# Mutations in a nanobody designed against a halobacterial output domain

The target was a halobacterial output domain-containing protein from Natrinema salaciae.

Target sequence: MAPIEGAQSRSATVVWERDITMPSRQAVYEPETDGTPVTAIVRVLKDATPTDSATLPPLFDSIDPEAVNALYSDDDRTEYPRLTFTHDRFLVTIDRTRRITVREIR

Starting nanobody (numbered sequentially along the chain): QVQLQESGGGLVQAGGSLRLSCAASGTISSLDNMGWYRQAPGKEREFVATIFAGDITVYADSVKGRFTISRDNAKNTVYLQMNSLKPEDTAVYYCAVWPAGRSGARYWGQGTQVTVSS

All structures and binding effects described here were predicted by computation, not measured in a laboratory.

## Round 1: R102K

Arg102, in the binder's CDR3, had no consistent contact with the target and was replaced by lysine. R102K was predicted to make binding no different, and the starting design was kept. The lysine lay against target Asp88, but this added no evident benefit, perhaps because both side chains are flexible and carry the same charge.

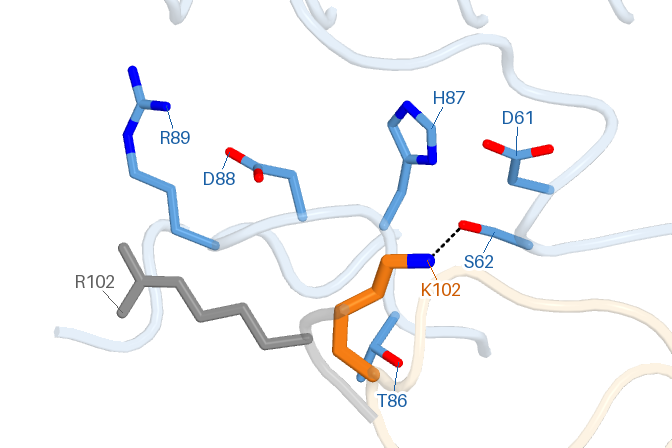
R102K near target Thr86, Asp88 and Arg89, with the old side chain gray, the new one orange and target residues blue. In every panel, a dashed line is a polar contact in that particular model; the text counts only contacts that most of the models share.

## Round 2: F52Q

Binder Phe52, in CDR2, rested on a hydrophobic patch formed by target Ile63, Ala67, Leu71 and Leu83. Against the best design so far, F52Q lost heavily on predicted binding and was dropped. The variant could not be placed reliably on the target. A polar amide was probably a poor substitute for a broad ring over these nonpolar side chains.

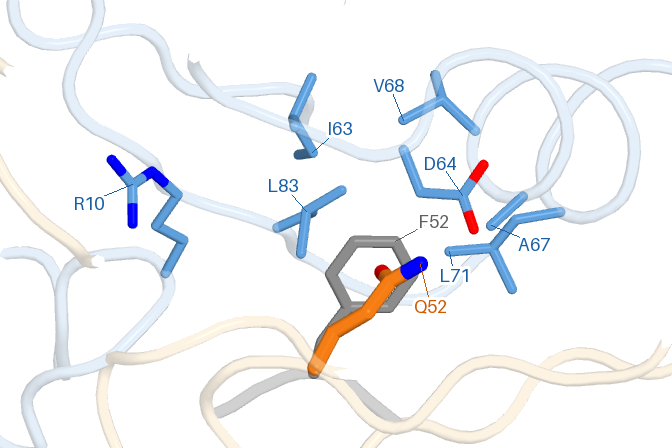
F52Q overlaid on the earlier design's pose, with target Ile63, Ala67, Leu71 and Leu83.

## Round 3: P99L

Pro99, in the binder's CDR3, made no lasting contact with the target. The outcome of P99L was a predicted gain in binding, and the variant became the best design so far. Leucine made no lasting contact either, so the contacts did not explain the gain. Removing proline's backbone constraint may have let the loop settle more favorably.

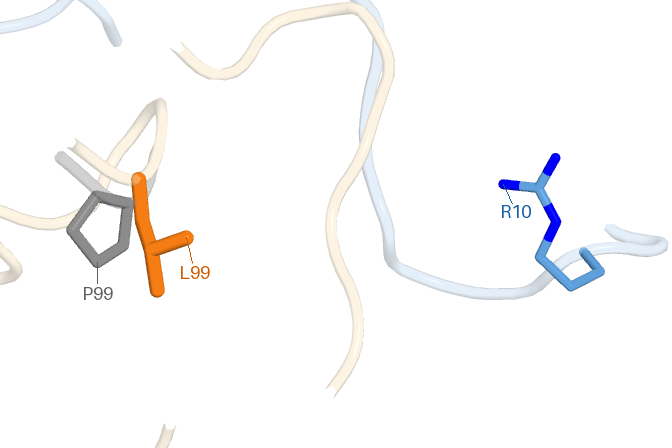
P99L, shown with target Arg10.

## Round 4: N33A

Binder Asn33, in CDR1, only grazed target Ser62 and Ile63. N33A made modelled binding weaker and was not kept. Alanine lost these light contacts, and binder Phe52 lost touch with target Val68, although binder Thr50 came against target Asp64. The asparagine may have helped seat its neighbors, contributing more than its own contacts suggested.

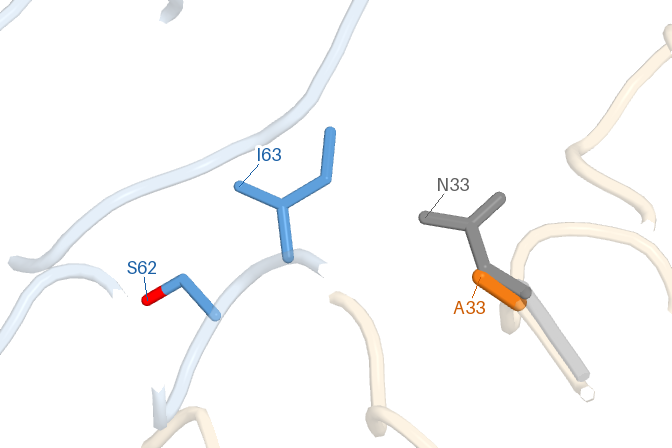
N33A beside target Ser62 and Ile63.

## Round 5: S103N

Ser103, in the binder's CDR3, had no regular partner on the target. S103N likely tied with the best design so far on predicted binding and was not adopted. Asparagine also stayed clear of the target. Binder Arg106 gained contact with target Asp61, including a hydrogen bond between their backbones, without evident benefit.

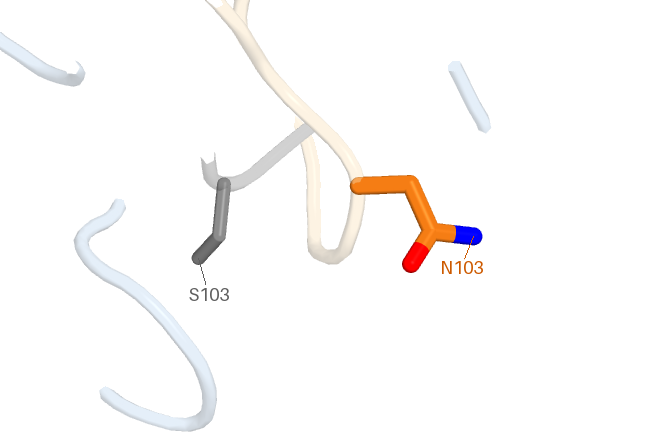
S103N with the earlier binder overlaid on the new pose and no target residue near enough to draw.

## Round 6: G101T

Binder Gly101, in CDR3, formed a backbone hydrogen bond to Thr86 on a target strand. The outcome of G101T was a loss of computed binding, and glycine was retained. The hydrogen bond disappeared and nothing replaced it. Branched threonine allows fewer backbone shapes than glycine, so it may have disturbed the loop beyond this one bond.

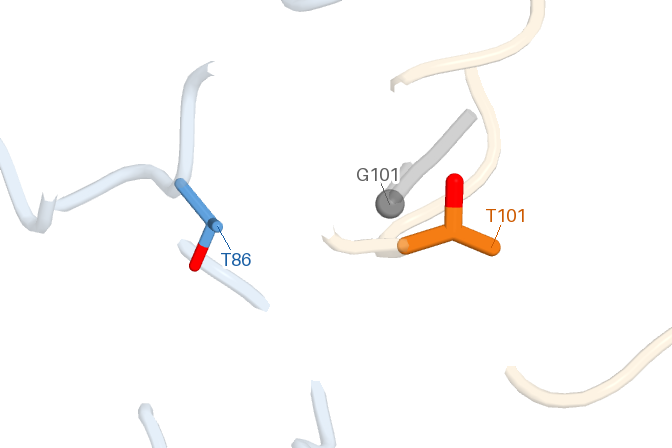
G101T beside target Thr86.

## Round 7: G104R

Gly104, in the binder's CDR3, brushed target Asp61. G104R was predicted to make binding much weaker and was discarded. Despite the acidic residue nearby, arginine formed no persistent contact with the target. The loop probably needed glycine's small size or backbone freedom here.

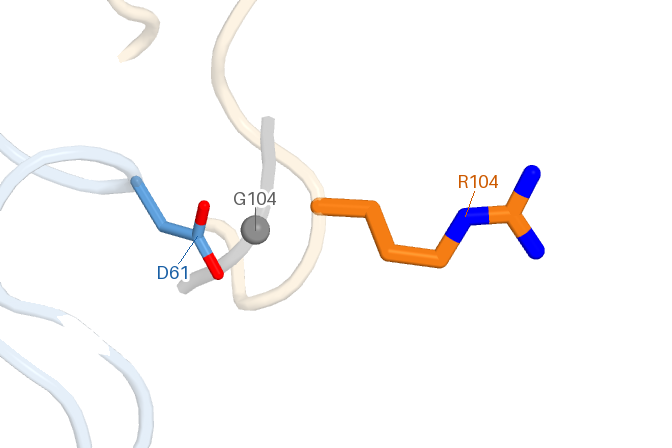
G104R near target Asp61.

## Round 8: S103P

Binder Ser103, which lay clear of the target, was changed to proline. Against the best design so far, S103P likely tied on modelled binding, and serine stayed. Proline made no contact, and binder Gly101 lost its hydrogen bond to target Thr86. That bond thus seemed dispensable, suggesting that its loss alone did not account for the G101T result.

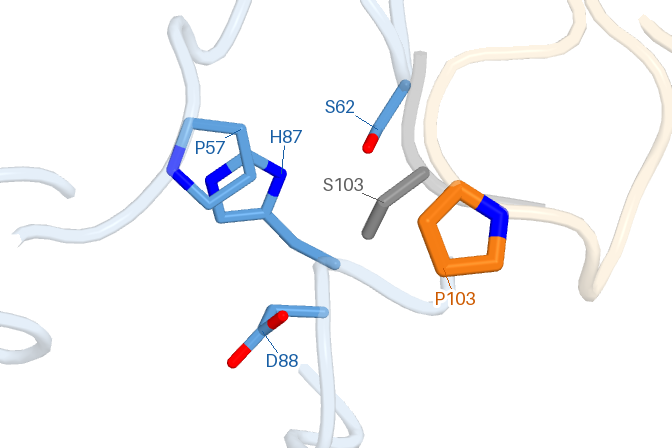
S103P with target Pro57, Ser62, His87 and Asp88.

## Round 9: V58F

Binder Val58, in CDR2, sat against Ala67, Ala70 and Leu71 of a target helix. The outcome of V58F was a large predicted loss of binding, and it was not carried forward. No dependable bound arrangement emerged. Valine apparently filled the space against the helix already, leaving too little room for an aromatic ring.

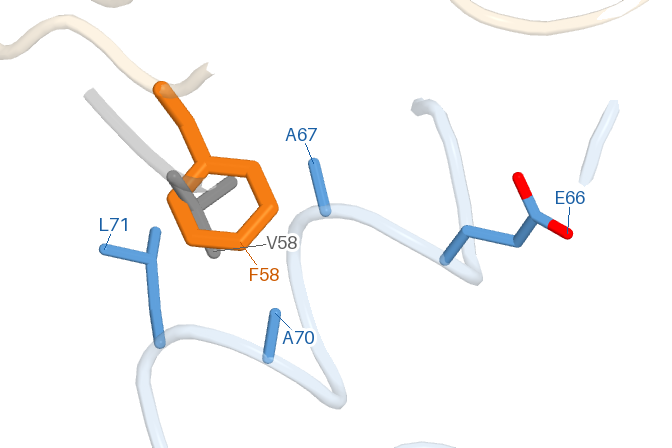
V58F beside target Glu66, Ala67, Ala70 and Leu71.

## Round 10: F52L

In the best design so far, binder Phe52 covered target Ile63, Ala67, Val68, Leu71 and Leu83. F52L made computed binding weaker and was set aside. Leucine reached only Ile63, while binder Thr50 gained contact with target Asp64. Together with F52Q, this suggested that nonpolar character preserved part of the interaction, but that spanning the patch took the larger ring.

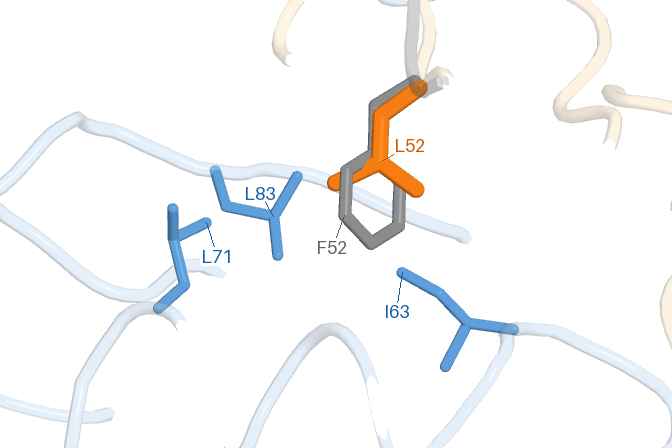
F52L with target Ile63, Leu71 and Leu83, the earlier binder overlaid on the new pose.

## Round 11: S103G

Binder Ser103, without a target partner, was replaced by glycine. S103G likely lost to the best design so far on predicted binding and was dropped. Glycine came into faint contact with target Asp88, which did not explain the result. A further glycine beside binder Gly104 may have made the loop too flexible.

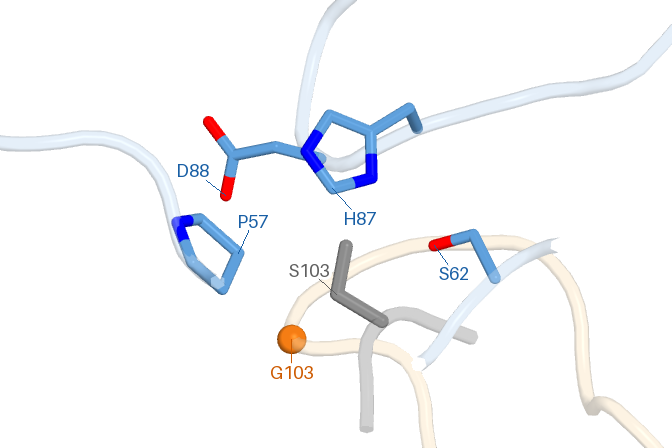
S103G with target Pro57, Ser62, His87 and Asp88.

## Round 12: S103V

The same noncontacting binder serine was changed to valine. The outcome of S103V was a modelled loss of binding, so serine remained. Valine did not engage the target either. With asparagine and proline tolerated but glycine and valine disfavored, neither size nor polarity gave a simple rule, and backbone preference was a more plausible cause.

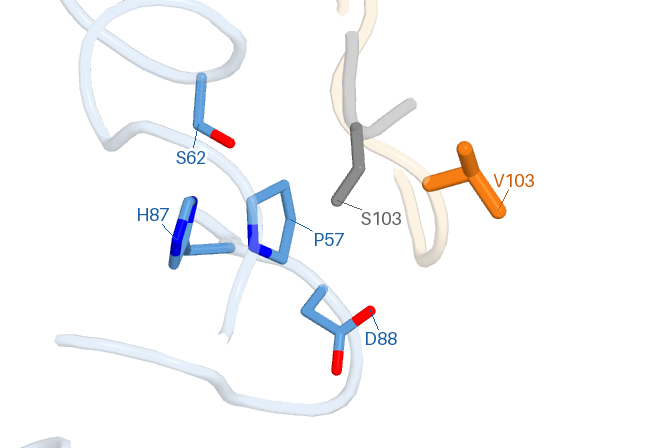
S103V with target Pro57, Ser62, His87 and Asp88.

## Round 13: G104Y

Binder Gly104, in marginal contact with target Asp61, was replaced by tyrosine. G104Y was predicted to make binding much weaker and was not kept. Tyrosine did lie against Asp61, so added contact was no guarantee of improvement. Two chemically different large residues had fared poorly here, consistent with a need for glycine's compactness or flexibility.

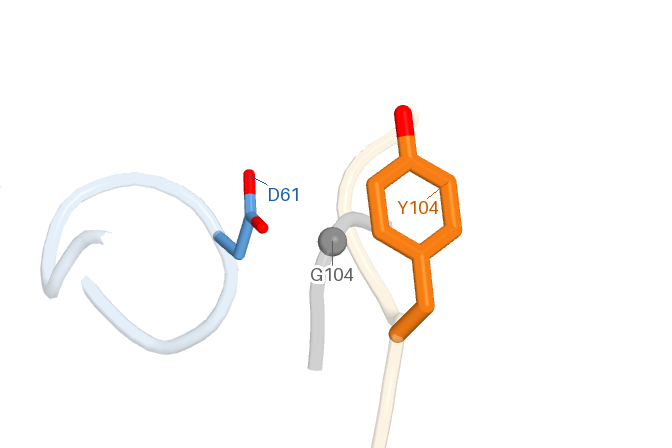
G104Y beside target Asp61.

## Round 14: D32N

Asp32, in the binder's CDR1, had no stable contact with the target. Against the best design so far, D32N likely won on predicted binding and was carried forward alongside P99L. Asn32 hydrogen-bonded to the backbones of target Ser62 and Thr86 and rested against target Phe85.

Binder Asn33 also gained firmer contact with target Ile63 and a hydrogen bond to the backbone of target Asp64, and binder Tyr37 reached target Glu66. Binder Val58 lost contact with target Ala70, and binder Arg106 lost a salt bridge to target Asp61. The amide probably suited this site because it can donate hydrogen bonds, unlike a carboxylate, and brings no negative charge to an acidic region.

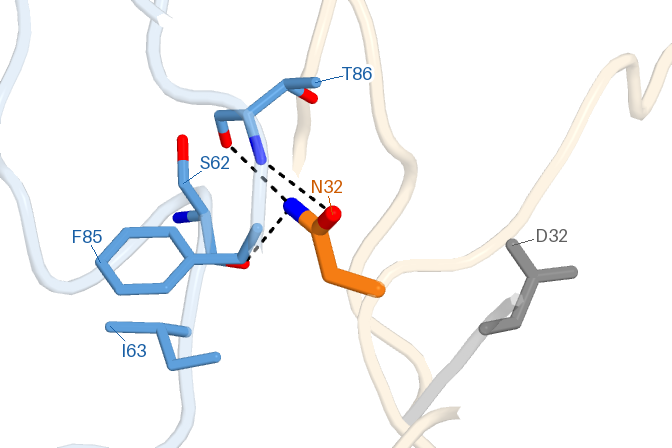
D32N with target Ser62, Ile63, Phe85 and Thr86.

## Round 15: R106Y

Binder Arg106, in CDR3, lay against target Asp61, and their backbones shared a hydrogen bond. The outcome of R106Y was a large loss of computed binding, and arginine was retained. Tyrosine contacted target Phe60 and Asp61, binder Ala105 took over the backbone bond, and binder Val58 regained target Ala70. However, binder Asn32 lost its contacts with target Ser62, Phe85 and Thr86. That disruption, and the removal of a positive charge near Asp61, probably outweighed the gains.

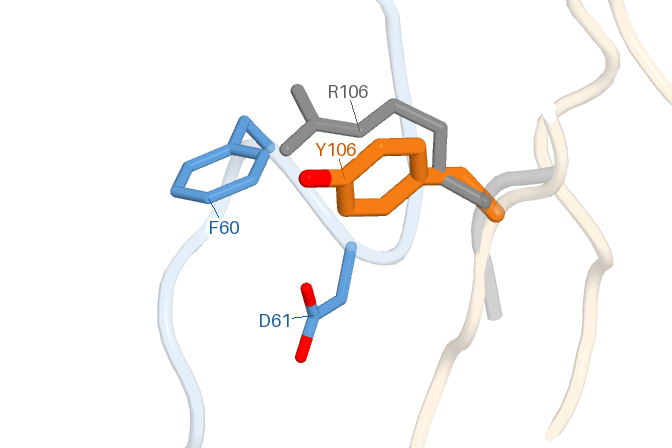
R106Y with target Phe60 and Asp61, the earlier binder overlaid on the new pose.

## Round 16: W98R

Binder Trp98, in CDR3, lay along the target from Asp61 to Asp64 and hydrogen-bonded to the backbones of target Phe60 and Ile63. W98R made predicted binding much weaker and was discarded. The variant's position on the target was left uncertain. Although its charge might suit the nearby aspartates, arginine probably could not replace tryptophan's broad, rigid surface.

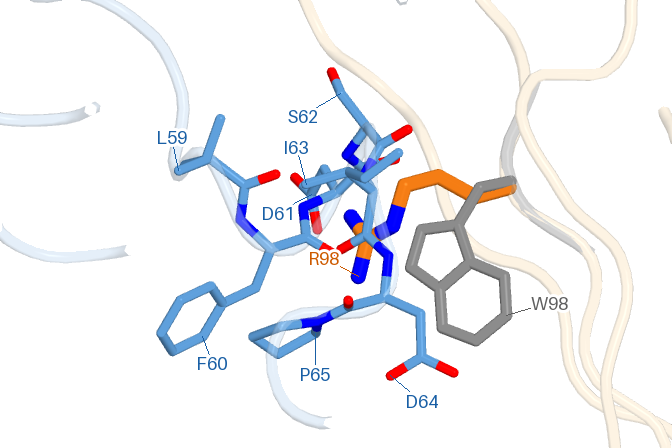
W98R overlaid on the earlier design's pose, with target residues Leu59 to Pro65.

## Round 17: N33L

Binder Asn33 now touched target Ile63 and hydrogen-bonded to the backbone of target Asp64. Against the best design so far, N33L lost heavily on modelled binding and was dropped. Leucine still met Ile63 but lacked the hydrogen bond, and binder Asn32 lost its target contacts. New contacts from binder Tyr37 and Trp98 to target Phe60, and from binder Val58 to target Ala70, did not compensate. The adjacent asparagines appeared to work as a unit.

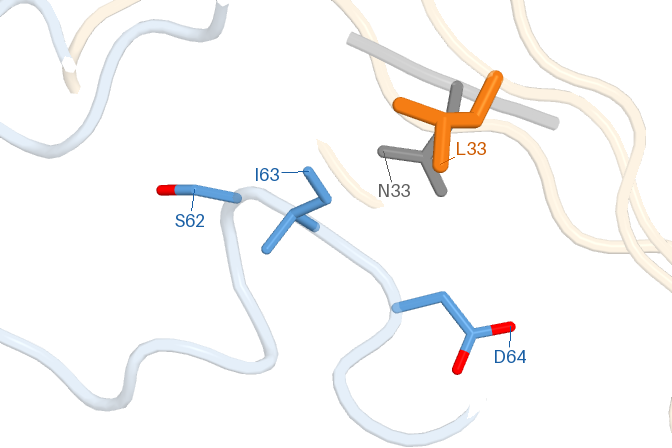
N33L beside target Ser62, Ile63 and Asp64.

## Round 18: N33D

Binder Asn33, with the same ties to target Ile63 and Asp64, was changed to aspartate. The outcome of N33D was a large predicted loss of binding, so asparagine stayed. The binder shifted on the target, Asp33 only skimmed Ile63, and binder Asn32 again lost its contacts. Repulsion from target Asp64 may have contributed. With alanine and leucine also disfavored, the position seemed to need a neutral amide.

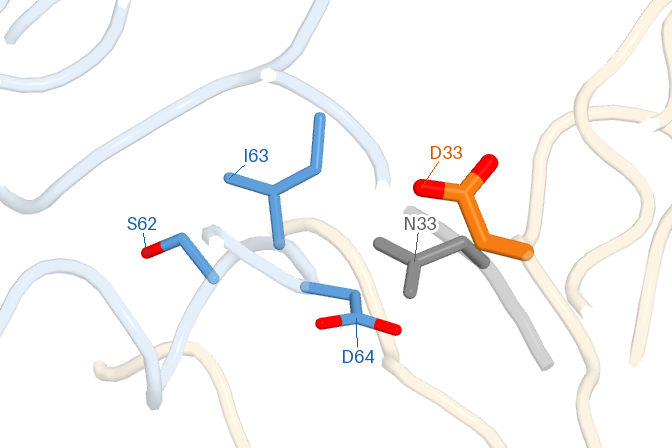
N33D beside target Ser62, Ile63 and Asp64.

## Round 19: A105G

Ala105, in the binder's CDR3, made slight contact with target Asp61. A105G was predicted to make binding no different and was not adopted. Glycine formed a backbone hydrogen bond with the Asp61 backbone, a benefit perhaps offset by greater loop flexibility.

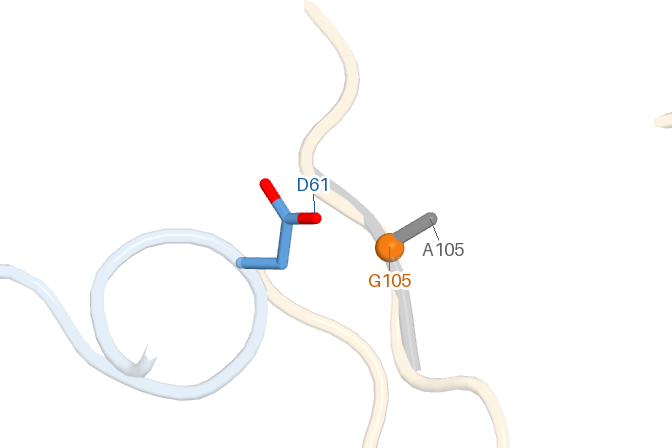
A105G with target Asp61, the earlier binder overlaid on the new pose.

## The final design and what the target favors

The best design overall carried P99L and D32N. It was predicted to bind far better than the starting nanobody, and its interface was modelled with confidence.

Final sequence: QVQLQESGGGLVQAGGSLRLSCAASGTISSLNNMGWYRQAPGKEREFVATIFAGDITVYADSVKGRFTISRDNAKNTVYLQMNSLKPEDTAVYYCAVWLAGRSGARYWGQGTQVTVSS

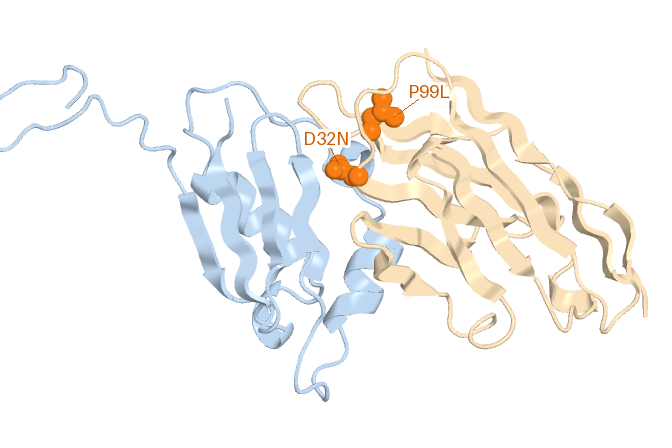
The final complex, with the target pale blue, the binder pale orange and the side chains changed by D32N and P99L as orange spheres.

The predictions favored a close nonpolar fit over the target's Ile63, Ala67, Val68, Leu71 and Leu83. This called for a broad aromatic ring at binder position 52 and a compact side chain such as valine at 58. Binder Ile56 and the framework residues Tyr37 and Phe47 extended the interface, and binder Tyr37 and Thr50 hydrogen-bonded to target Asp64, but none of these was varied.

Along the target from Phe60 to Asp64, and at Thr86, the predictions favored hydrogen bonds to the backbone. These came from tryptophan at binder position 98, neutral asparagines at 32 and 33, and arginine at 106. In the rest of CDR3, leucine was preferred to proline at 99 and glycine fared best at 101 and 104, while 102, 103 and 105 tolerated some changes without gain.

The predictions argued against negative charge at binder positions 32 and 33, smaller or polar replacements for Phe52, added bulk at 58, 101 or 104, and glycine or valine at 103. They also disfavored mutations that gained new contacts at the expense of those made by binder Asn32.